# Editing an antibody against a DUF982 domain protein

The antibody covers a mostly helical surface of a DUF982 domain-containing protein from Rhizobiaceae. Acidic side chains run through the middle of this patch, flanked by arginines and a few hydrophobic groups.

Target sequence: MTEADFTWNVPVELELPCGLTRRFLNAYDALDFLDAEWPTRRGPAYERALRLCRNALRGARAAELARSAFIAAADEAGMRQCSNPRKQMVSFLPRARSAVA

Starting antibody variable domains: VH: EVQLQESGPSLVKPSQTLSLTCSVTGDSITSHFWSWIRKFPGNKLEYMGYISGAGDVYYHPSLKSRISITRDTSKNQYYLQLNSVTTEDTATYYCARRTYQYWGQGTSVTVSS VL: DIVLTQSPATLSVTPGDSVSLSCRASQSIYRVLHWYQQKSHESPRLLIKYVFIKVSGIPSRFSGSGSGTDFTLSINSVETEDFGMYFCQQREDEPRTFGGGTKLEIK

A model of the two together, with the target as the first chain:
Amino acid sequence: MTEADFTWNVPVELELPCGLTRRFLNAYDALDFLDAEWPTRRGPAYERALRLCRNALRGARAAELARSAFIAAADEAGMRQCSNPRKQMVSFLPRARSAVA
Amino acid sequence: EVQLQESGPSLVKPSQTLSLTCSVTGDSITSHFWSWIRKFPGNKLEYMGYISGAGDVYYHPSLKSRISITRDTSKNQYYLQLNSVTTEDTATYYCARRTYQYWGQGTSVTVSS
Amino acid sequence: DIVLTQSPATLSVTPGDSVSLSCRASQSIYRVLHWYQQKSHESPRLLIKYVFIKVSGIPSRFSGSGSGTDFTLSINSVETEDFGMYFCQQREDEPRTFGGGTKLEIK
Repeated sequence: MTEADFTWNVPVELELPCGLTRRFLNAYDALDFLDAEWPTRRGPAYERALRLCRNALRGARAAELARSAFIAAADEAGMRQCSNPRKQMVSFLPRARSAVA
Repeated sequence: EVQLQESGPSLVKPSQTLSLTCSVTGDSITSHFWSWIRKFPGNKLEYMGYISGAGDVYYHPSLKSRISITRDTSKNQYYLQLNSVTTEDTATYYCARRTYQYWGQGTSVTVSS
Repeated sequence: DIVLTQSPATLSVTPGDSVSLSCRASQSIYRVLHWYQQKSHESPRLLIKYVFIKVSGIPSRFSGSGSGTDFTLSINSVETEDFGMYFCQQREDEPRTFGGGTKLEIK
């Protein structure tokens, strides 16, 4: 069993309260963050993410469920999923670039 | 680079309060969870508790009645208080970031009359 | 509390030998088990997290295996720098607990 066997199809990128962006490749990255780096109070979505990330260590199908739960926990905590939308939006939305006035 | 350093007394009398400080550099204590761990004579490690980046605490149940973990974010320090110590609290005390990749050097504390 | 039992307590070997260190949990901890090395007068050093994920900078001769309740740290061709204490730790349930350790010493 290798680290690649547990990698999410699409990484999760979060903007942390400190302003830094953090990238999560799998349930292990998420579990470390939940258990040791969680910056806010812990609500129901956090508890579910913690449980599902632990369960993901049991099988590949559980890995994508854990990803969804982790995103929900981040939403509960006010951490936005970062996909670099500003760069892409500026590239594909010229009108937004010219909205300075 | 993250560095942790324990400080406090090396000798405490029974029934007194053990107070230790962990000074953290290279990282903000609001960004992570921070733990206290102790190592007894005979190499037995015991996880004592943590304080989260949000300030929430967790204490080992066997210590809950006499332990307190607090912090001062302006000094980037967190603290251990252990009340009513006995000779069984003699140990090397470590502070550590909760992922346990970063540990202090440890401070030896003896509880003796 | 989840009890972790490490065996053997002491393992005496010659450099170049390959060894396995055992850690057994009192209940299932799935794969939420970590391994530490502690040399004399040093703080513990995290070697492996989640059974088999090596921390950056850990030599390839170290590997971990197991799941559930039975776990193994393997060192292929022990080097002189590897002697010291080895601890397992579970993070599945609070309080987090450590095993009693295995001392790896030169024969």

All structures and outcomes here come from computer prediction, not measurement. Each step edits the incumbent, the best design so far. HC and LC mark the antibody's heavy and light chains, each numbered sequentially, and CDRs are its binding loops. Residues without a chain label belong to the target.

## Step 1: HC serine 31 to lysine, HC phenylalanine 33 to tryptophan, LC phenylalanine 52 to glycine, LC arginine 96 to tyrosine

Q: Is this variant predicted to improve on the incumbent?

A: No, it is roughly equal. In CDR-H1, HC Lys31 reaches Cys18, while HC Trp33 keeps the old ring's packing from Asp35 to Trp38 and adds Arg42. LC Gly52 gives up Thr2 and Phe6, and LC Tyr96 trades a salt bridge with Asp35 for a hydrogen bond. Gains and losses may cancel.

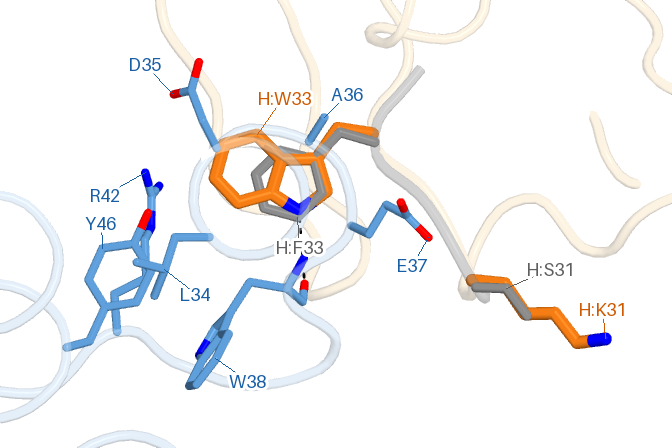
HC phenylalanine 33 to tryptophan and HC serine 31 to lysine near Asp35 to Trp38, with old side chains gray, new ones orange and the target blue. The close-ups each come from a single predicted structure, whose polar contacts are dashed; a bond that most other predictions lack is treated as absent in the text.

## Step 2: HC serine 31 to arginine, LC tyrosine 50 to valine, LC phenylalanine 52 to leucine, LC glutamate 92 to aspartate

Q: Would these edits set the design back?

A: Yes, predicted binding worsens. In CDR-L2, LC Val50 keeps Tyr28 but loses Leu31 and the hydrogen bond to Asp32, and LC Leu52 leaves Thr2 and Phe6. The shorter LC Asp92 loses the Arg54 salt bridge. HC Arg31 offers only glancing contact in return.

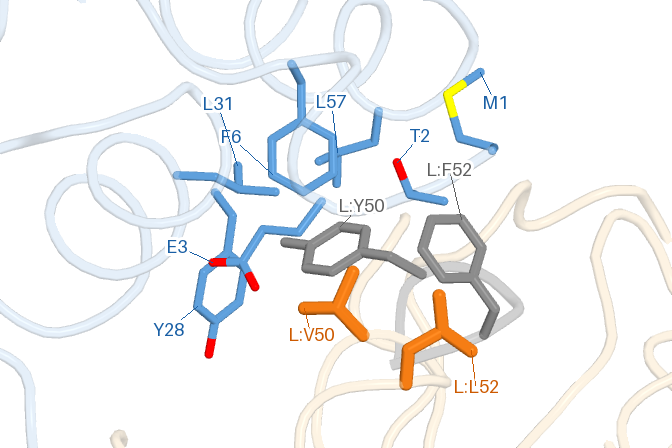
LC tyrosine 50 to valine and LC phenylalanine 52 to leucine, with Phe6, Tyr28 and Leu31.

## Step 3: HC aspartate 56 to glutamate, LC tyrosine 30 to phenylalanine, LC phenylalanine 52 to lysine, LC glutamate 92 to tryptophan

Q: How does this variant fare in the prediction?

A: It fares better, and all four edits carry forward. In CDR-H2, the longer HC Glu56 pairs with Arg42 as well as Arg41. In CDR-L3, LC Trp92 replaces a salt bridge with packing on Arg54 and Arg58 and a backbone hydrogen bond to Arg54. These gains seemingly outweigh LC Phe30 losing its hydrogen bond to Arg58 and LC Lys52 losing steady contact.

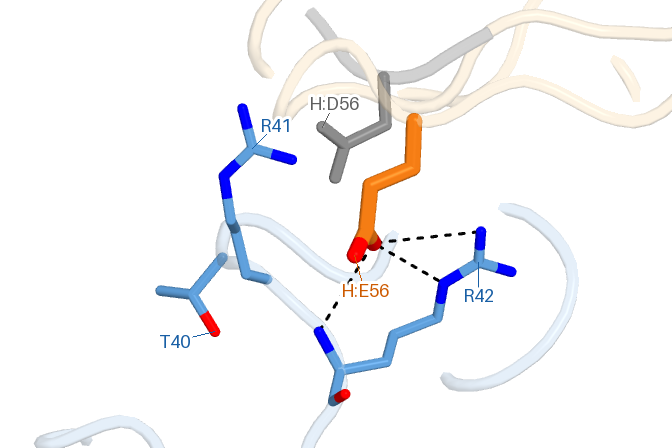
HC aspartate 56 to glutamate, with Arg41 and Arg42.

## Step 4: HC serine 31 to threonine, HC tyrosine 50 to methionine, LC arginine 31 to tyrosine, LC arginine 96 to phenylalanine

Q: Is this combination an improvement in the model?

A: No, it is a large step backward, with no reliable placement on the target. The incumbent has hydrogen bonds from HC Tyr50 to Arg42 and from LC Arg31 to Tyr28, and a salt bridge from LC Arg96 to Asp35. Replacing these polar groups together may cost too much.

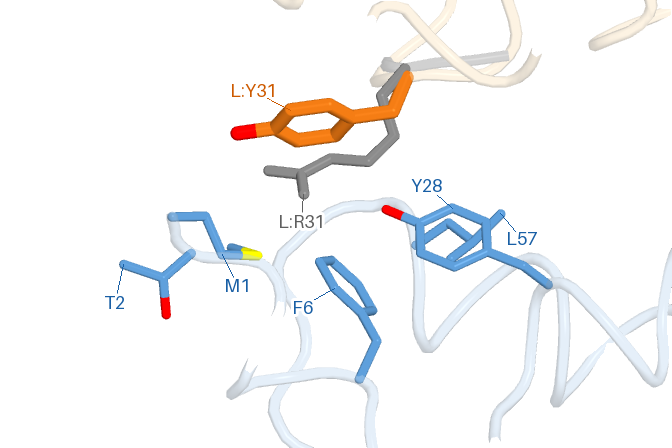
LC arginine 31 to tyrosine, laid onto the incumbent's pose near Phe6 and Tyr28.

## Step 5: HC threonine 30 to glycine, HC phenylalanine 33 to leucine, HC tyrosine 50 to leucine, LC lysine 49 to aspartate

Q: Would this set be a step backward?

A: Yes, predicted binding worsens sharply, and the docking becomes uncertain. The leucines remove rings that lie against Asp35, Ala36, Trp38 and Arg42. Framework residue LC Lys49 pairs with Asp32, which an aspartate would probably repel. No single edit can be blamed.

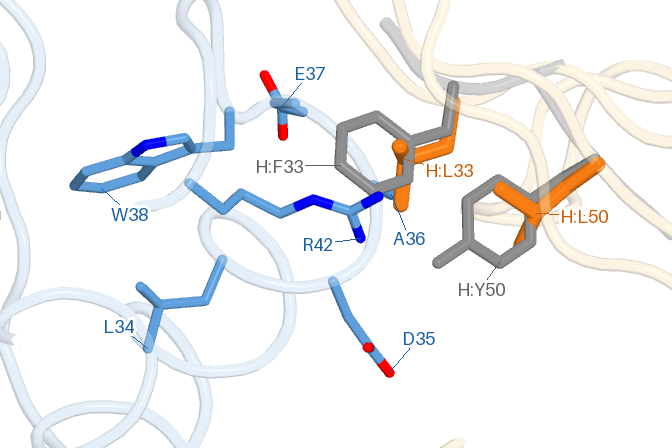
HC phenylalanine 33 and HC tyrosine 50, both to leucine, laid onto the incumbent's pose near Trp38 and Arg42.

## Step 6: HC glycine 53 to valine

Q: How does the modelled variant compare with the incumbent?

A: It fares better and becomes the incumbent. HC Gly53, in CDR-H2, only brushes Trp38, whereas valine packs against Glu37, Trp38 and Pro39. A small hydrophobic side chain appears to fill unused space.

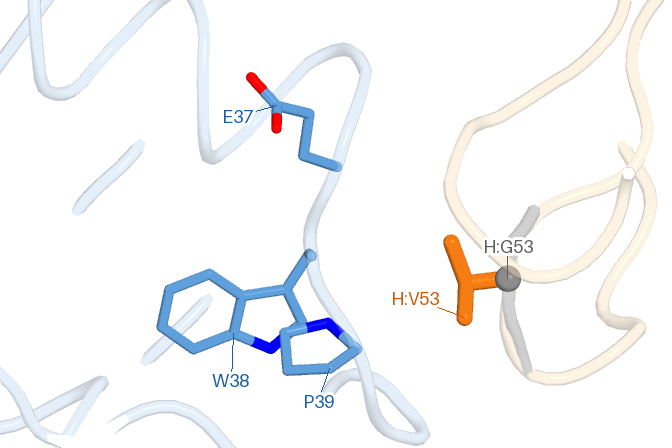
HC glycine 53 to valine, with Glu37, Trp38 and Pro39.

## Step 7: LC tyrosine 50 to phenylalanine

Q: Does the prediction favor this edit over the incumbent?

A: No, it is a step backward. The ring still rests on Tyr28, Leu31 and Leu57, but without a hydroxyl it cannot hydrogen-bond to Asp32. That bond is the likely difference.

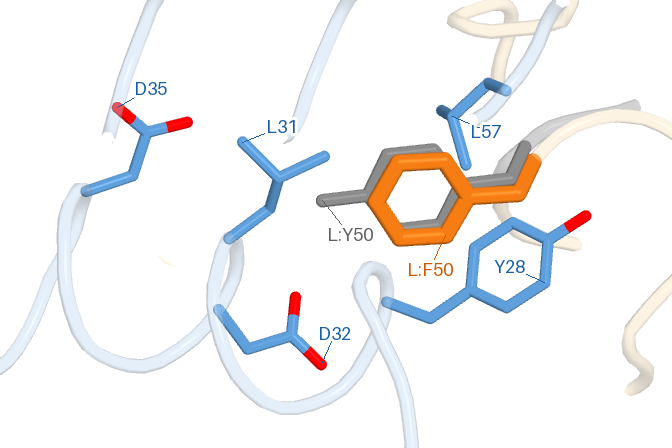
LC tyrosine 50 to phenylalanine, with Tyr28, Leu31, Asp32 and Leu57.

## Step 8: HC serine 52 to glutamate, HC valine 53 to isoleucine, HC alanine 54 to glutamine, LC tryptophan 92 to aspartate

Q: Would these edits cost the design ground?

A: Yes, predicted binding worsens, and the antibody shifts. HC Glu52 gains a salt bridge with Arg42, but HC Glu56 loses its own. HC Ile53 loses Trp38, HC Gln54 loses Arg41, and LC Asp92 swaps packing on Arg54 for charge pairing. The new bridges apparently fail to repay the losses.

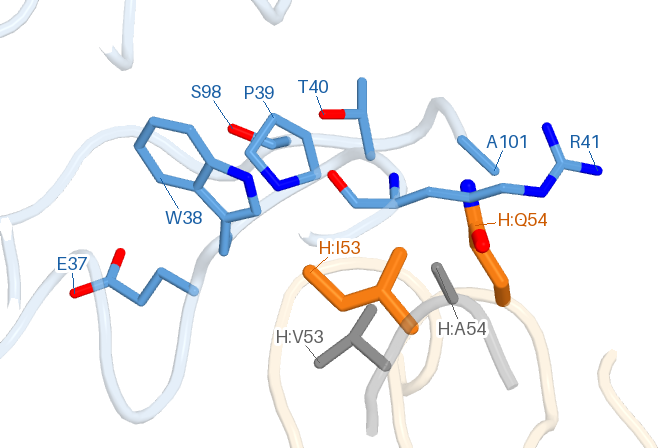
HC valine 53 to isoleucine and HC alanine 54 to glutamine, with Glu37 to Arg41.

## Step 9: HC phenylalanine 33 to tyrosine, HC tyrosine 50 to phenylalanine, LC arginine 31 to lysine, LC arginine 91 to isoleucine

Q: How is this variant expected to fare?

A: It fares worse. HC Tyr33 adds a hydrogen bond to Arg42, but HC Phe50 and the HC Glu56 salt bridge both let go of that arginine, a plausible net loss. LC Lys31 loses Phe6, while LC Ile91 retains the backbone bond to Arg54.

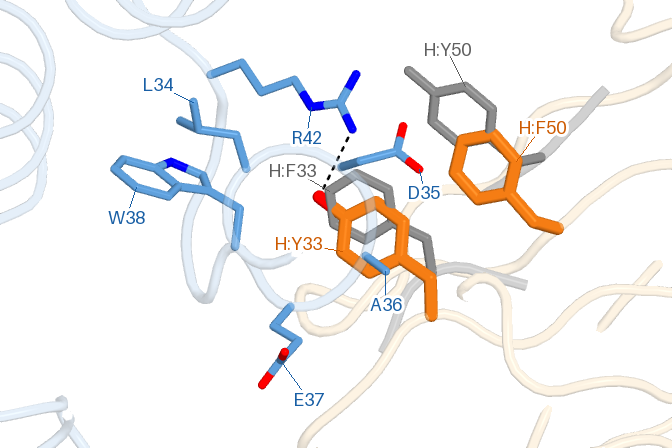
HC phenylalanine 33 to tyrosine and HC tyrosine 50 to phenylalanine, with Trp38 and Arg42.

## Step 10: HC phenylalanine 33 to leucine, HC tyrosine 50 to tryptophan, HC alanine 54 to glycine, LC phenylalanine 30 to tyrosine

Q: Is this variant predicted to beat the incumbent?

A: No, it falls far behind, without a trustworthy pose. LC Tyr30 merely restores a starting residue, so suspicion falls on the HC edits, which alter side chains lining Asp35 to Arg42.

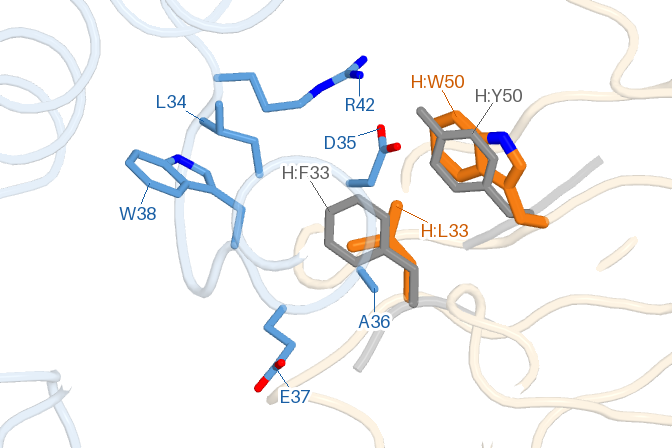
HC phenylalanine 33 to leucine and HC tyrosine 50 to tryptophan, with Asp35 to Trp38 and Arg42.

## Step 11: HC phenylalanine 33 to isoleucine, HC arginine 98 to phenylalanine, LC tyrosine 50 to tryptophan, LC tryptophan 92 to glutamine

Q: Would this combination be a setback?

A: Yes, predicted binding is far worse, and no dependable complex emerges. Every edit replaces a contacting residue, including HC Arg98 in CDR-H3, whose hydrogen bond to the Asp35 backbone has no equivalent in a phenylalanine side chain.

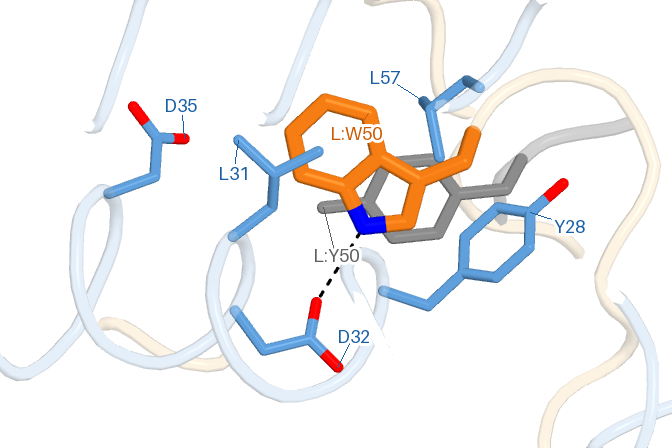
LC tyrosine 50 to tryptophan, with Tyr28, Leu31 and Asp32.

## Step 12: HC histidine 32 to phenylalanine, HC serine 52 to aspartate, LC arginine 31 to leucine, LC tyrosine 50 to histidine

Q: How does this design fare in the model?

A: It fares far worse, and the pose moves. LC His50 keeps only Tyr28, and LC Leu31 in CDR-L1 loses Phe6, probably loosening the light chain's hold. HC Phe32 still packs on Glu37, but HC Asp52 only grazes Arg42 and HC Glu56 loses its bridge there.

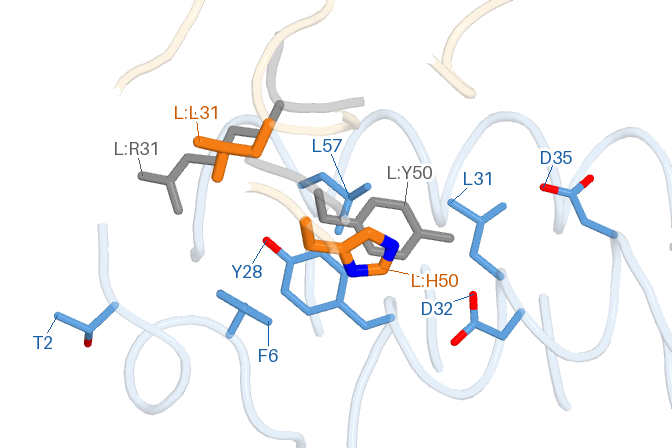
LC tyrosine 50 to histidine and LC arginine 31 to leucine, with Phe6, Tyr28 and Asp32.

## Step 13: HC phenylalanine 33 to tryptophan, HC alanine 54 to tyrosine, HC threonine 99 to tyrosine, LC isoleucine 53 to methionine

Q: Do these edits yield a predicted improvement?

A: No, they are a large step backward, leaving the pose unresolved. HC Trp33 is accommodated in step 1, so crowding may come from the tyrosines, which replace small residues beside Thr40, Arg41 and Ala36.

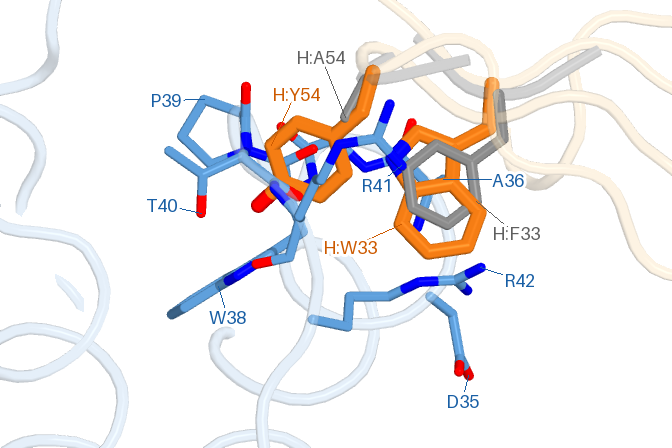
HC phenylalanine 33 to tryptophan and HC alanine 54 to tyrosine, laid onto the incumbent's pose near Asp35 to Arg42.

## Step 14: HC serine 52 to threonine

Q: Would this edit be a step backward?

A: No, the prediction is more like standing still, and the incumbent stays. Either small side chain only skims Arg42. HC Tyr50 loses its packing on that arginine, at little apparent cost.

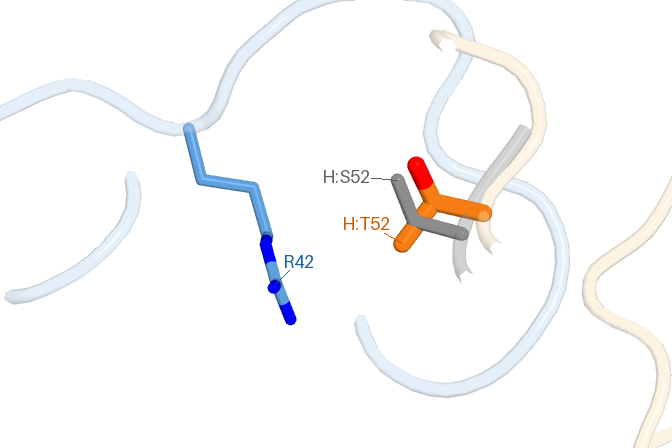
HC serine 52 to threonine, with Arg42.

## Step 15: HC serine 31 to glutamine, HC valine 57 to threonine, HC glutamine 101 to aspartate, LC isoleucine 53 to glutamine

Q: How does this set fare in the prediction?

A: It fares better, and all four edits are kept. The contacts do not explain why. HC Gln31 only brushes the target, HC Thr57 and HC Asp101 make no steady contact, and LC Gln53 gives up packing on Met1 and Tyr28.

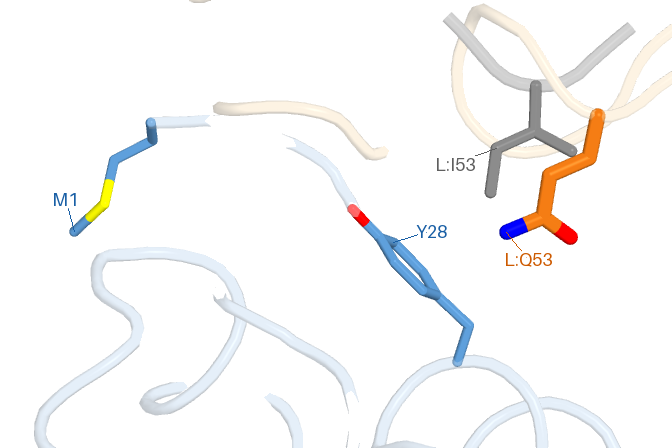
LC isoleucine 53 to glutamine, with Met1 and Tyr28.

## Step 16: HC valine 53 to isoleucine, HC glutamate 56 to glycine, LC phenylalanine 30 to tryptophan, LC tyrosine 50 to leucine

Q: Is this variant expected to improve on the incumbent?

A: No, it is far worse and cannot be placed with confidence. HC Gly56 cannot pair with Arg42, nor can the LC Leu50 side chain bond to Asp32, so both chains probably lose an anchor.

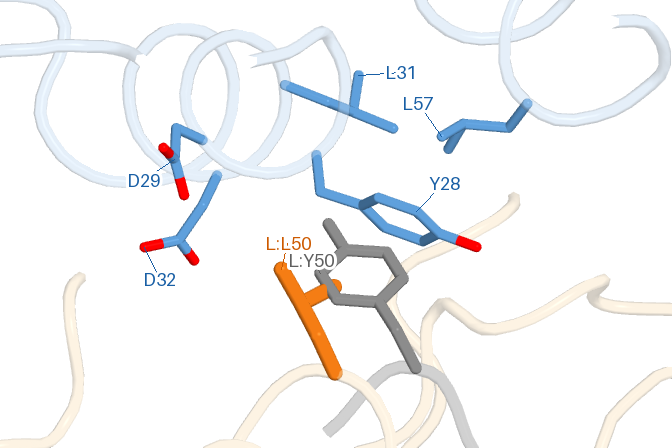
LC tyrosine 50 to leucine, with Tyr28, Asp32 and Leu57.

## Step 17: HC serine 52 to aspartate, HC alanine 54 to proline, LC phenylalanine 30 to lysine, LC tyrosine 50 to tryptophan

Q: Would these edits move the design backward?

A: Yes, predicted binding worsens. HC Pro54 adds packing on Pro39, but HC Asp52 seems merely to take Arg42 from HC Glu56. LC Lys30 hardly meets the like-charged Arg58, and LC Trp50 gains Leu31 while losing Asp32 and Leu57.

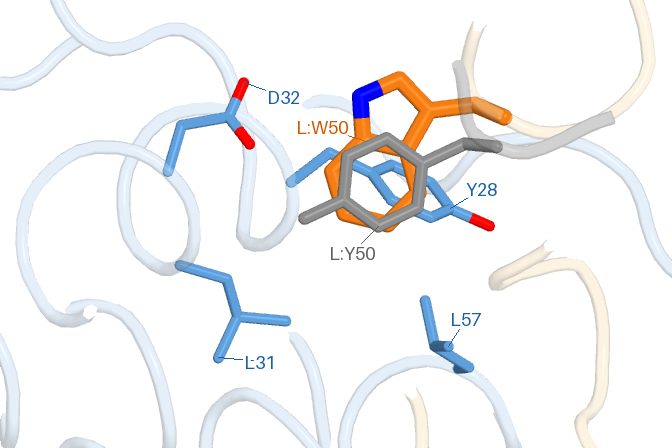
LC tyrosine 50 to tryptophan, with Tyr28, Leu31, Asp32 and Leu57.

## Step 18: LC lysine 49 to tyrosine

Q: How does this edit fare in the model?

A: It fares far worse, with no credible docking. This framework lysine forms a salt bridge with Asp32. Losing the charge, adding a bulky ring, or both could be responsible.

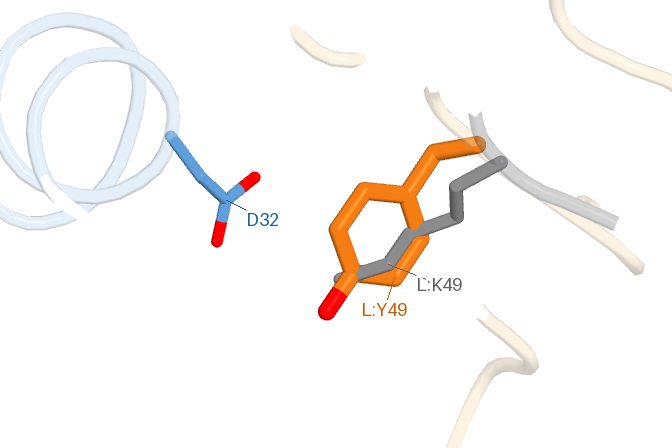
LC lysine 49 to tyrosine, with Asp32.

## What this target wants from a binder

The best design combines the edits from steps 3, 6 and 15. It is predicted to bind far better than the start, with a confidently modelled interface.

Final sequences: VH: EVQLQESGPSLVKPSQTLSLTCSVTGDSITQHFWSWIRKFPGNKLEYMGYISVAGETYYHPSLKSRISITRDTSKNQYYLQLNSVTTEDTATYYCARRTYDYWGQGTSVTVSS VL: DIVLTQSPATLSVTPGDSVSLSCRASQSIFRVLHWYQQKSHESPRLLIKYVKQKVSGIPSRFSGSGSGTDFTLSINSVETEDFGMYFCQQRWDEPRTFGGGTKLEIK

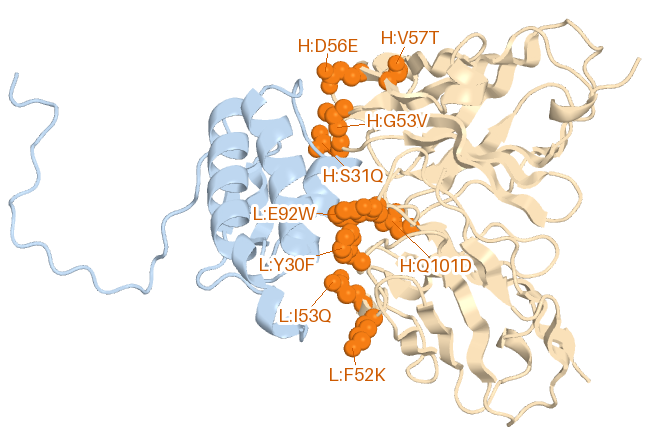
The final complex, with the target pale blue, the binder pale orange and changed side chains as orange spheres.

The predictions favor two partners for Asp32: positively charged LC Lys49, and LC Tyr50 with both its ring and its hydroxyl. They also favor compact, hydrophobic HC Val53 against Trp38 and Pro39. Single edits support each of these choices.

Evidence elsewhere comes from combined edits and is less certain. It favors aromatic HC Phe33 along Asp35 to Trp38, HC Tyr50 and acidic HC Glu56 at Arg42, and small HC Ala54 by Thr40. LC Arg96 and HC Arg98 supply polar contacts to Asp35, while the rings of LC Trp92 and LC Phe30 lie against Arg54 and Arg58.

The predictions argue against replacing LC Lys49 or either chain's Tyr50, putting an aliphatic side chain at HC position 33, or adding an acid at HC position 52, where it may compete with HC Glu56.